Researcher: The target is a bacterial DUF1905 domain-containing protein: VLKMPQVVCSVGEIFPGMHCLWVPDETVNSFGKQKRVIATAAKLQWHCAFNKSKTHGYYIYLNKEKFKELNLKNGSKIKIDFKADTTDLQ

The starting binder is a nanobody, numbered sequentially along its chain: QVKLEESGGGLVQAGGSLRLSCAASGSISGIATMGWFRQAPGKEREFVADIAIETGYTYYADSVKGRFTIYRDNYKNTVYLQMNSLKPEDTAVYYCNAQDPSYGIDYWGQGTQVTVSS

Here is the predicted structure of the unmutated complex.
């Protein structure tokens, strides 16, 4: 069973104003078909999902609130712990 | 649940134009991007164009830049693909795609055939 170390993700944008974390392919692949994850960075934890960019790699979308809350800058790097989110969306 | 309804495909001569439409309905508030892919016979589905619903920013495959334009309606539930200067190699089934990236969900339409005769 996977004991995943923290993953270094680059902060970027899918489109101008649509913030994201770029996730290494190997990290996403280690989750198989599981797209929904729980991300942890420092003291913050949130539900999110792996997405495949139409022309680039995999990413986690960050809405404006989460981007501000994490105090991120485009081009910087952040360490994230990912675990599978097996809760149902009801 | 999101439903995508495509229209506008058809037969056109090389150099001509067509406009494709894709209307999204249902629980669409989470949709962040909509776009178009295409699949020619014997080939893999390939990206054509994408638009960010809230801002209107667009992105295009190199093969269609300058000829195709994607845009959205004022209510942000329908996207269009204006295809100008069509070539026989543009012949394909065109699929609408919508993404809800908070949940990692992709929605697909059933496709509309575009055939460009030489």
């Amino acid at each position: 069973v996977l004991k995943m170390p923290q993953v270094v993700c680059s902060v970027g944008e899918i489109f101008p104003g649509m913030h994201c974390l770029w996730v290494p392919d190997e990290t996403v692949n280690s989750f198989g078909k599981q797209k929904r994850v729980i991300a942890t960075a420092a003291k913050l934890q949130w539900h999110c999902a792996f997405n495949k960019s139409k022309t680039h790699g995999y990413y986690i979308y960050l809405n404006k609130e989460k981007f501000k809350e994490l105090n991120l800058k485009n081009g910087s790097k952040i360490k994230i712990d990912f675990k599978a989110d097996t809760t149902d969306l009801q | 649940q999101v439903k995508l309804e495509e229209s506008g495909g058809g037969l056109v001569q090389a150099g001509g134009s067509l406009r494709l439409s894709c209307a999204a309905s249902g629980s669409i508030s989470g949709i962040a991007t909509m776009g178009w892919f295409r699949q020619a016979p014997g080939k893999e589905r390939e990206f054509v164009a994408d638009i960010a619903i809230e801002t209107g920013y667009t992105y295009y495959a190199d093969s269609v830049k300058g000829r195709f334009t994607i845009y959205r309606d004022n209510y942000k539930n329908t996207v269009y693909l204006q295809m100008n200067s069509l070539k026989p190699e543009d012949t394909a089934v065109y699929y609408c795609n919508a993404q809800d990236p908070s949940y990692g969900i992709d929605y697909w339409g059933q496709g509309t055939q575009v055939t460009v005769s030489s």

Every structure and binding effect discussed here is computed rather than measured.

The first step changes the binder by Y57F and P101A. Is this variant a stronger binder?

Modeller: No, it is predicted to be far weaker. In the starting binder, Tyr57 in CDR2 rests against target Phe15 and Pro16, while Pro101 in CDR3 lies on target Tyr61 and hydrogen-bonds through its backbone to target Asn51. The variant has no reliable pose, and this step cannot separate the two changes. The starting design remains the incumbent.

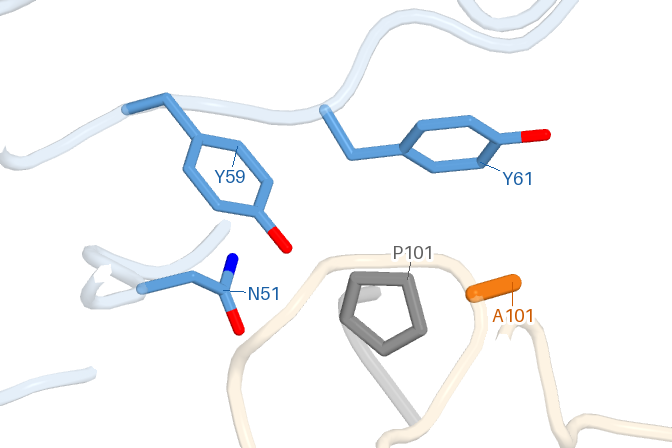
P101A laid onto the earlier pose near target Asn51, Tyr59 and Tyr61, with the old side chain gray, the new one orange and target residues blue. Here and below, any dashes link polar atoms that lie close in one sampled model; the description keeps to bonds found in a majority of the models.

Researcher: Is Y57V expected to increase the binder's affinity for the target?

Modeller: No; a large decrease is expected, and the binder can no longer be placed with confidence. Valine is short and branched, so it probably cannot cover target Phe15 and Pro16 as the flat tyrosine ring does.

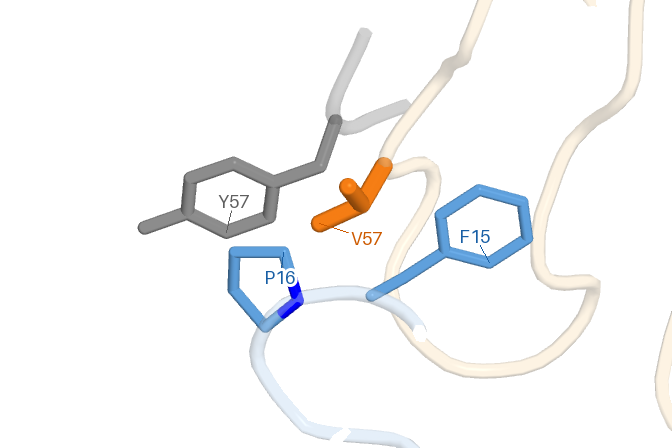
Y57V beside target Phe15 and Pro16.

Researcher: G104N: keep or toss, binding-wise?

Modeller: Toss; predicted binding worsens sharply. Binder Gly104, in CDR3, grazes target Lys35, Ala49, Phe50 and Asn51, and with asparagine there no convincing complex emerges. Glycine allows backbone shapes that other residues find costly, and the loop may depend on one.

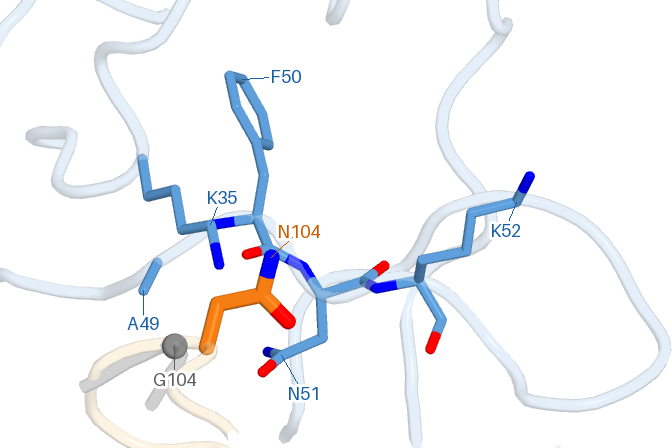
G104N laid onto the earlier pose, with target Lys35, Ala49, Phe50 and Asn51.

Researcher: Would the variant with Y57M and Y103I be a stronger or a weaker candidate?

Modeller: Much weaker, the prediction suggests, with no dependable pose. Two binder rings go at once: Tyr57 from target Phe15 and Pro16, and Tyr103, in CDR3, from target Leu89. The replacements are hydrophobic but not flat, which may matter, though neither can be blamed individually.

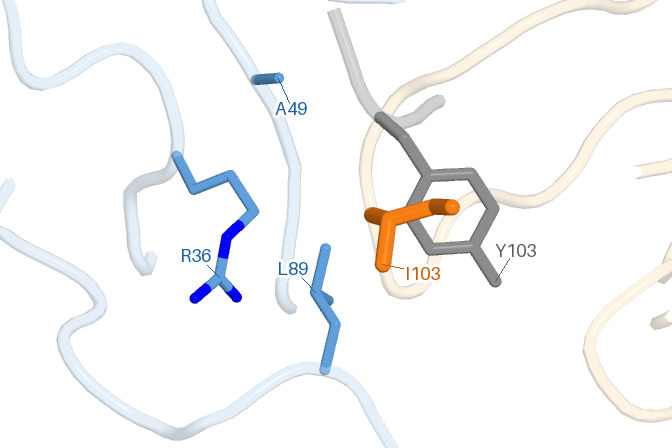
Y103I near target Arg36, Ala49 and Leu89.

Researcher: Does the Y59W variant bind more tightly than the incumbent does?

Modeller: No, less tightly, as modelled. Tryptophan in this CDR2 position still meets target Phe15, and binder Ala52 and Glu54 gain contact with target Met18 and Lys64, respectively. But binder Thr33 loses its hydrogen bond to target Lys54, binder Phe47 leaves target Thr55, and binder Asp50 leaves target Phe15. The larger ring seems to shift the interface at a net cost.

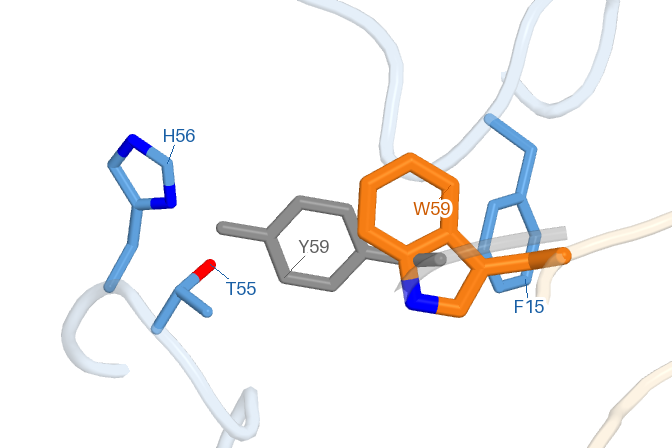
Y59W with target Phe15, Thr55 and His56.

Researcher: Is the Y103F variant a stronger binder?

Modeller: No, it is predicted to bind about as well. Either ring sits against target Leu89, so the tyrosine hydroxyl appears to add little. The incumbent keeps Tyr103.

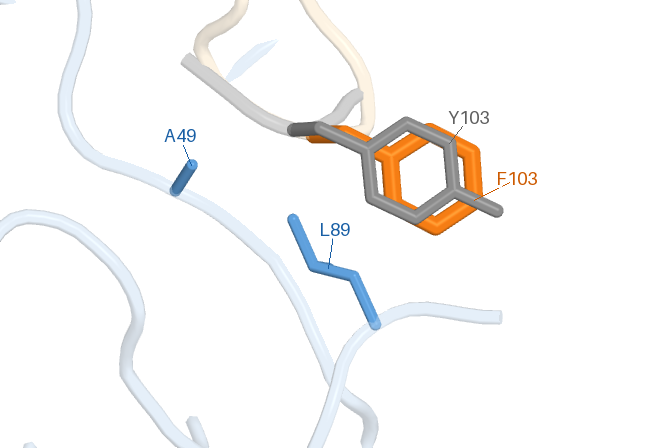
Y103F beside target Ala49 and Leu89.

Researcher: Is S102E expected to increase affinity?

Modeller: Yes, an increase is expected, and this variant becomes the incumbent. Binder Ser102, in CDR3, only brushes target Cys48, Ala49 and Tyr61. Glutamate keeps those light contacts and just reaches target Asn63. Its longer side chain may find a polar partner in that amide, although such faint contact explains the gain only partly.

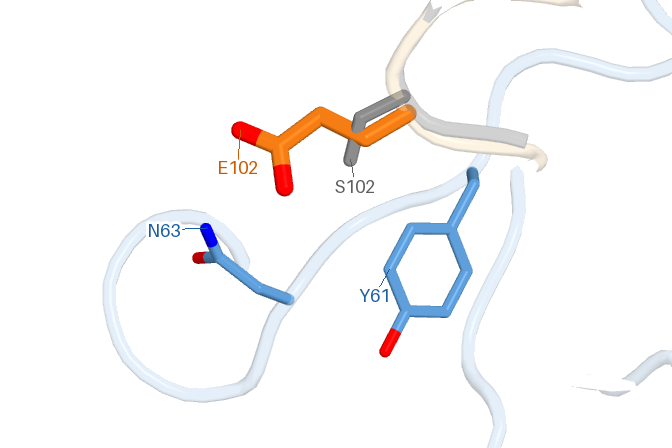
S102E with target Tyr61 and Asn63.

Researcher: Y57F on its own: keep or toss?

Modeller: Either; computed binding is essentially unaffected, so the incumbent retains tyrosine. Phenylalanine covers target Phe15 and Pro16 just as tyrosine does. Set against the valine result, this suggests that the ring matters more than the hydroxyl. It also points to P101A as the likelier problem in the first step, although the binder now carries Glu102.

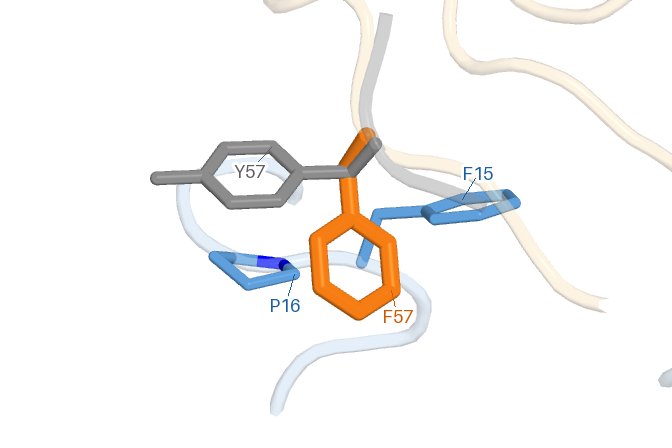
Y57F beside target Phe15 and Pro16.

Researcher: Would Y103R with G104P make a stronger or a weaker candidate?

Modeller: A far weaker one, by prediction. In the incumbent, Tyr103 lightly touches target Arg36 and Ala49, and Gly104 skims target Lys35 and the stretch from Ala49 to Asn51. The variant's placement is too uncertain to give contacts. Arginine could be repelled by target Arg36, or proline could restrict the loop, but the effects are not separable.

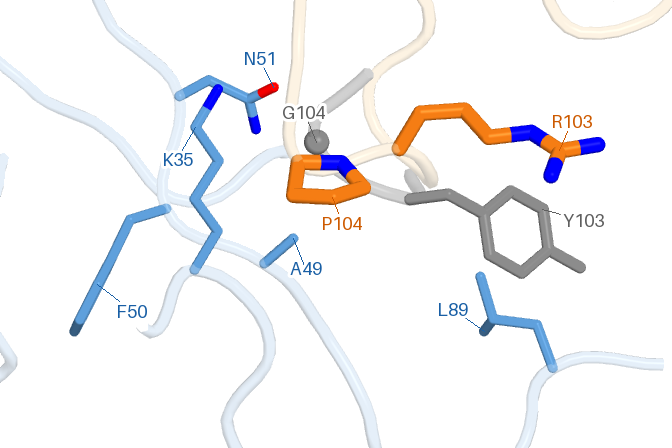
G104P and Y103R laid onto the earlier pose, near target Lys35, Ala49, Asn51 and Leu89.

Researcher: With A52W and Q99W, does the binder hold the target more tightly than the incumbent does?

Modeller: No, far less tightly in the prediction, which yields no trustworthy pose. Binder Ala52, in CDR2, sits against target Phe15, and binder Gln99, in CDR3, now only grazes target Lys52, Lys54 and Tyr59. Tryptophan's bulk could crowd either site.

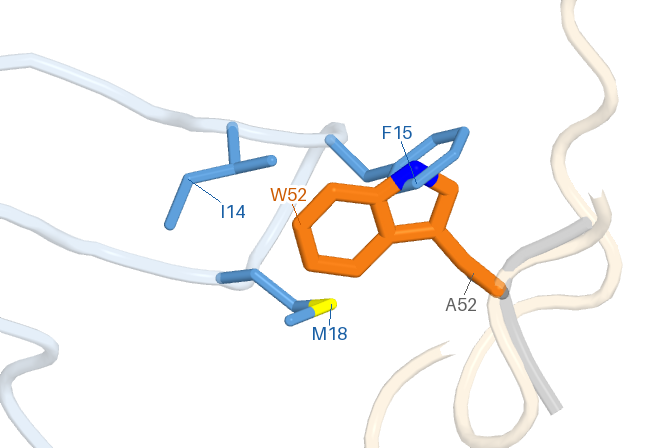
A52W laid onto the earlier pose, with target Ile14, Phe15 and Met18.

Researcher: Is the G104H variant a stronger binder?

Modeller: No, it is modelled as weaker. Where glycine makes only glancing contact, histidine leans on target Lys35 and hydrogen-bonds to target Asn51 and the backbone of target Phe50. Elsewhere, binder Glu102 settles onto target Tyr61, while binder Phe37 loses target Lys54. A side chain can evidently fit here, but its new contacts may not repay the disturbance to the loop.

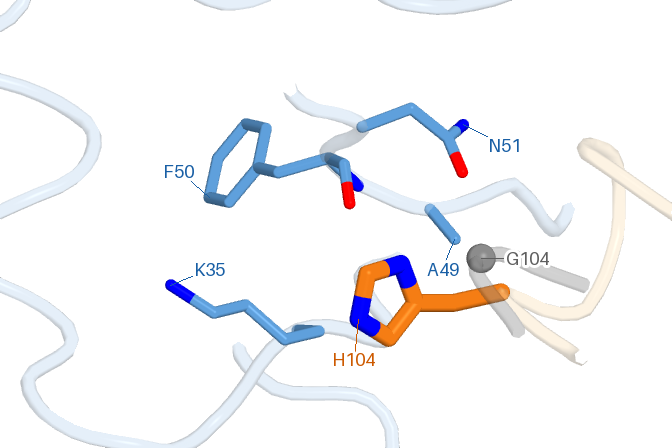
G104H among target Lys35, Ala49, Phe50 and Asn51.

Researcher: Are A32L and T58V together expected to increase affinity?

Modeller: Yes, an increase is expected, and both join S102E in the incumbent. Binder Ala32, in CDR1, hardly reaches target Met18, whereas leucine nestles against target Met18 and Tyr61; binder Thr33 meanwhile gives up its contact with that methionine. Binder position 58, in CDR2, only brushes target Phe15 before and after. Leucine's added hydrophobic packing is a plausible explanation, but neither change is tested alone.

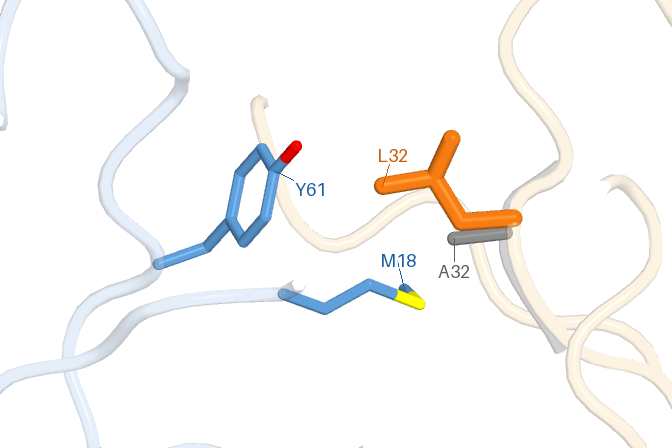
A32L with target Met18 and Tyr61.

Researcher: G56D with E102S: keep or toss, binding-wise?

Modeller: Toss; predicted binding worsens. Binder position 56, in CDR2, has no lasting target contact as glycine or aspartate. Returning binder position 102 to serine removes its light touch on target Asn63. That agrees with the earlier gain from S102E, though the aspartate may carry its own cost.

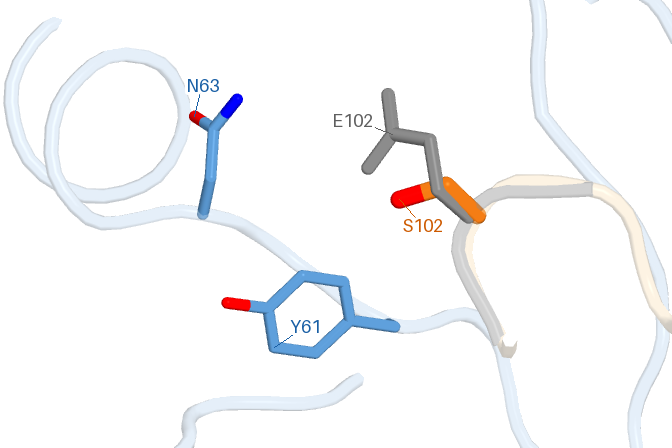
E102S near target Tyr61 and Asn63.

Researcher: Would the V58F variant be a stronger or a weaker candidate?

Modeller: Neither; it seems equivalent in the prediction, and valine stays. Even the larger ring only skims target Phe15, so this position appears too peripheral to profit from extra bulk.

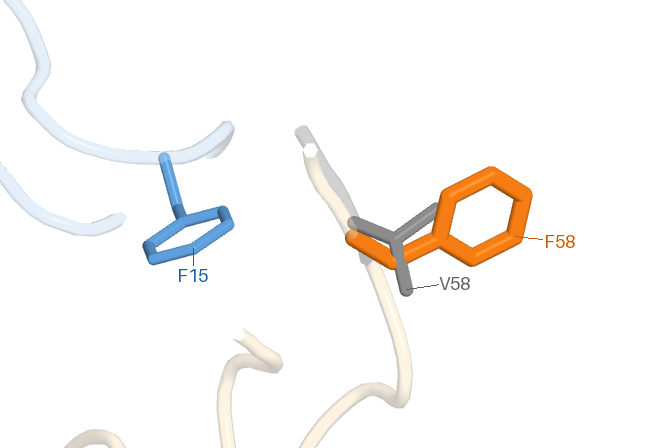
V58F near target Phe15.

Researcher: Does the T33E variant bind more tightly than the incumbent does?

Modeller: No, about as tightly, by computation, so threonine stays. Both residues touch target Phe15 from CDR1, and the hydrogen bond to target Lys54 becomes a salt bridge. The charge pair may only offset the cost of stripping water from glutamate, particularly as that lysine has had binder Asp50 as a partner from the start.

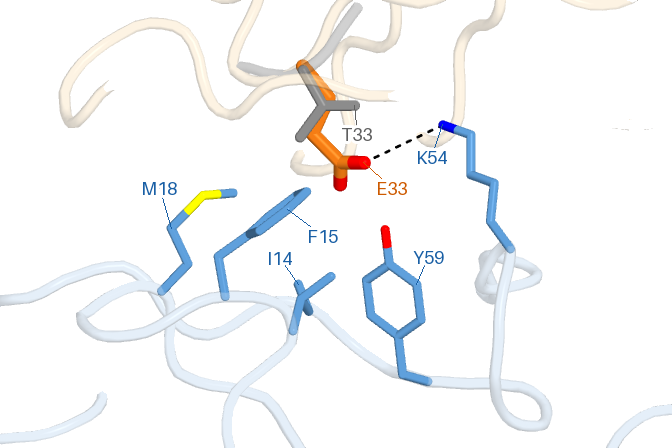
T33E with target Phe15, Met18 and Lys54.

Researcher: Is the variant with M34L and G104L a stronger binder?

Modeller: No, it is predicted to be much weaker, with no settled pose. Binder Met34, in CDR1, makes no consistent target contact, while the backbone of binder Gly104 now hydrogen-bonds to target Lys35. The loss fits the other replacements of that glycine, but M34L could also affect the nanobody's own packing.

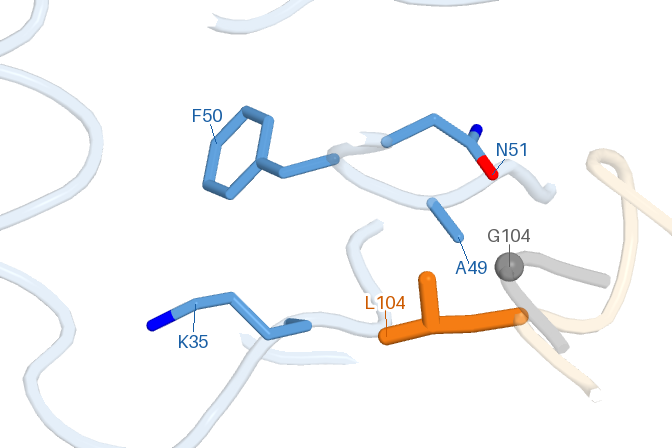
G104L beside target Lys35, Ala49, Phe50 and Asn51.

Researcher: Are E102S and G104T expected to increase affinity?

Modeller: No; a large decrease is expected, and the pose is again uncertain. The binder gives up both the glutamate that reaches target Asn63 and the glycine whose backbone bonds to target Lys35. Earlier steps suggest that each loss could contribute.

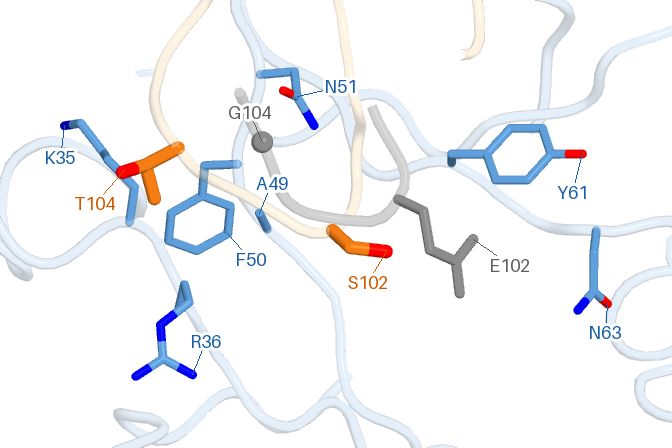
G104T and E102S with target Lys35, Asn51, Tyr61 and Asn63.

Researcher: T33I: keep or toss, binding-wise?

Modeller: Keep; predicted binding improves greatly, making this the incumbent. Isoleucine forfeits threonine's hydrogen bond to target Lys54 but keeps the contact with target Phe15 and adds target Met18. Binder Tyr59 also comes to rest against that lysine. Since glutamate's salt bridge brings no gain, the inference is that this position is better used to cover the target's hydrophobic side chains than to bond with its lysine.

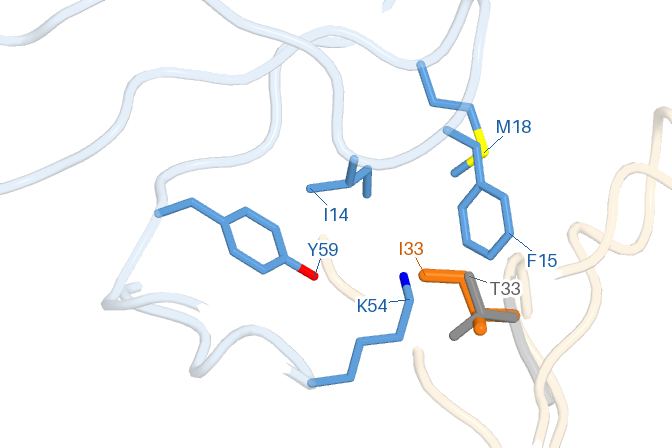
T33I with target Phe15, Met18 and Lys54.

Researcher: Would the A52P variant be a stronger or a weaker candidate?

Modeller: Weaker, the prediction suggests, so alanine stays. Both residues sit against target Phe15, and the contacts do not explain the drop. Proline may strain the CDR2 backbone.

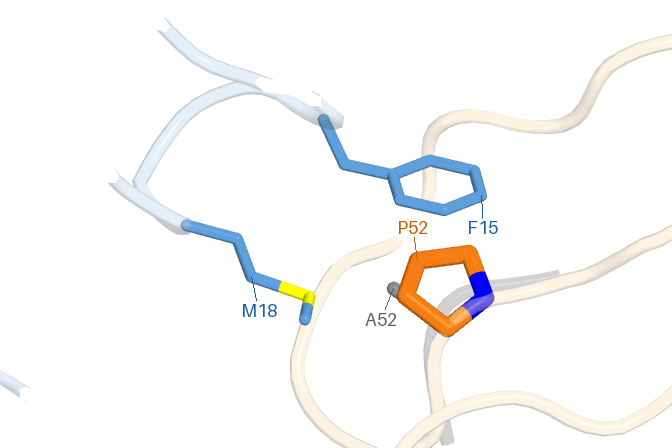
A52P beside target Phe15 and Met18.

Researcher: Which design is best overall?

Modeller: The one carrying A32L, T33I, T58V and S102E. It has a confidently modelled interface and is predicted to bind far better than the starting design.

Its sequence is: QVKLEESGGGLVQAGGSLRLSCAASGSISGILIMGWFRQAPGKEREFVADIAIETGYVYYADSVKGRFTIYRDNYKNTVYLQMNSLKPEDTAVYYCNAQDPEYGIDYWGQGTQVTVSS

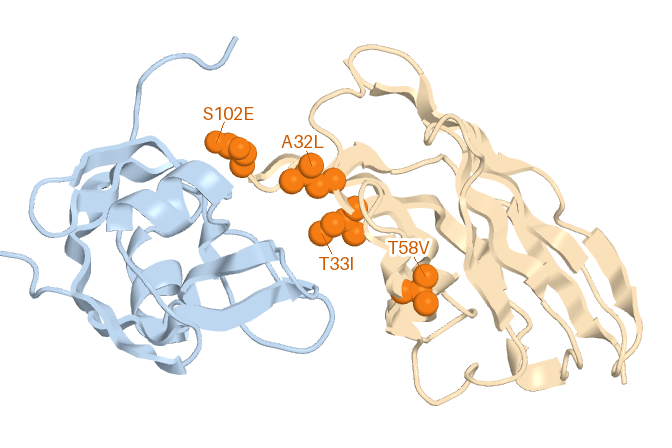
The whole final complex, with the target pale blue, the binder pale orange and the side chains changed by A32L, T33I, T58V and S102E as orange spheres.

Researcher: What does this target want from a binder?

Modeller: The predictions favor hydrophobic cover for target Phe15, Met18 and Tyr61. Medium-sized aliphatic side chains in CDR1 supply it: binder Ile33 has the clearest support, while Leu32 is favored only in combination with Val58. In CDR2, they favor a small Ala52 and Tyr59 against target Phe15, and an aromatic ring at binder position 57 over target Pro16.

Target Lys54 is held by a salt bridge from binder Asp50, with binder Phe47 and Tyr59 alongside. In CDR3, the favored arrangement has binder Pro101 on target Tyr61 and Asn51, and binder Glu102, which in the final model hydrogen-bonds to target Asn63. Binder position 103 takes tyrosine or phenylalanine against target Leu89, followed by glycine at 104.

The predictions argue against replacing that glycine, even with a residue that adds hydrogen bonds, and against valine at binder position 57, tryptophan at 59 and proline at 52. Losing binder Pro101 or putting tryptophan at 52 or 99 also looks risky, though that evidence comes from paired changes. Extra bulk at binder position 58 and a salt bridge from 33 bring no predicted gain.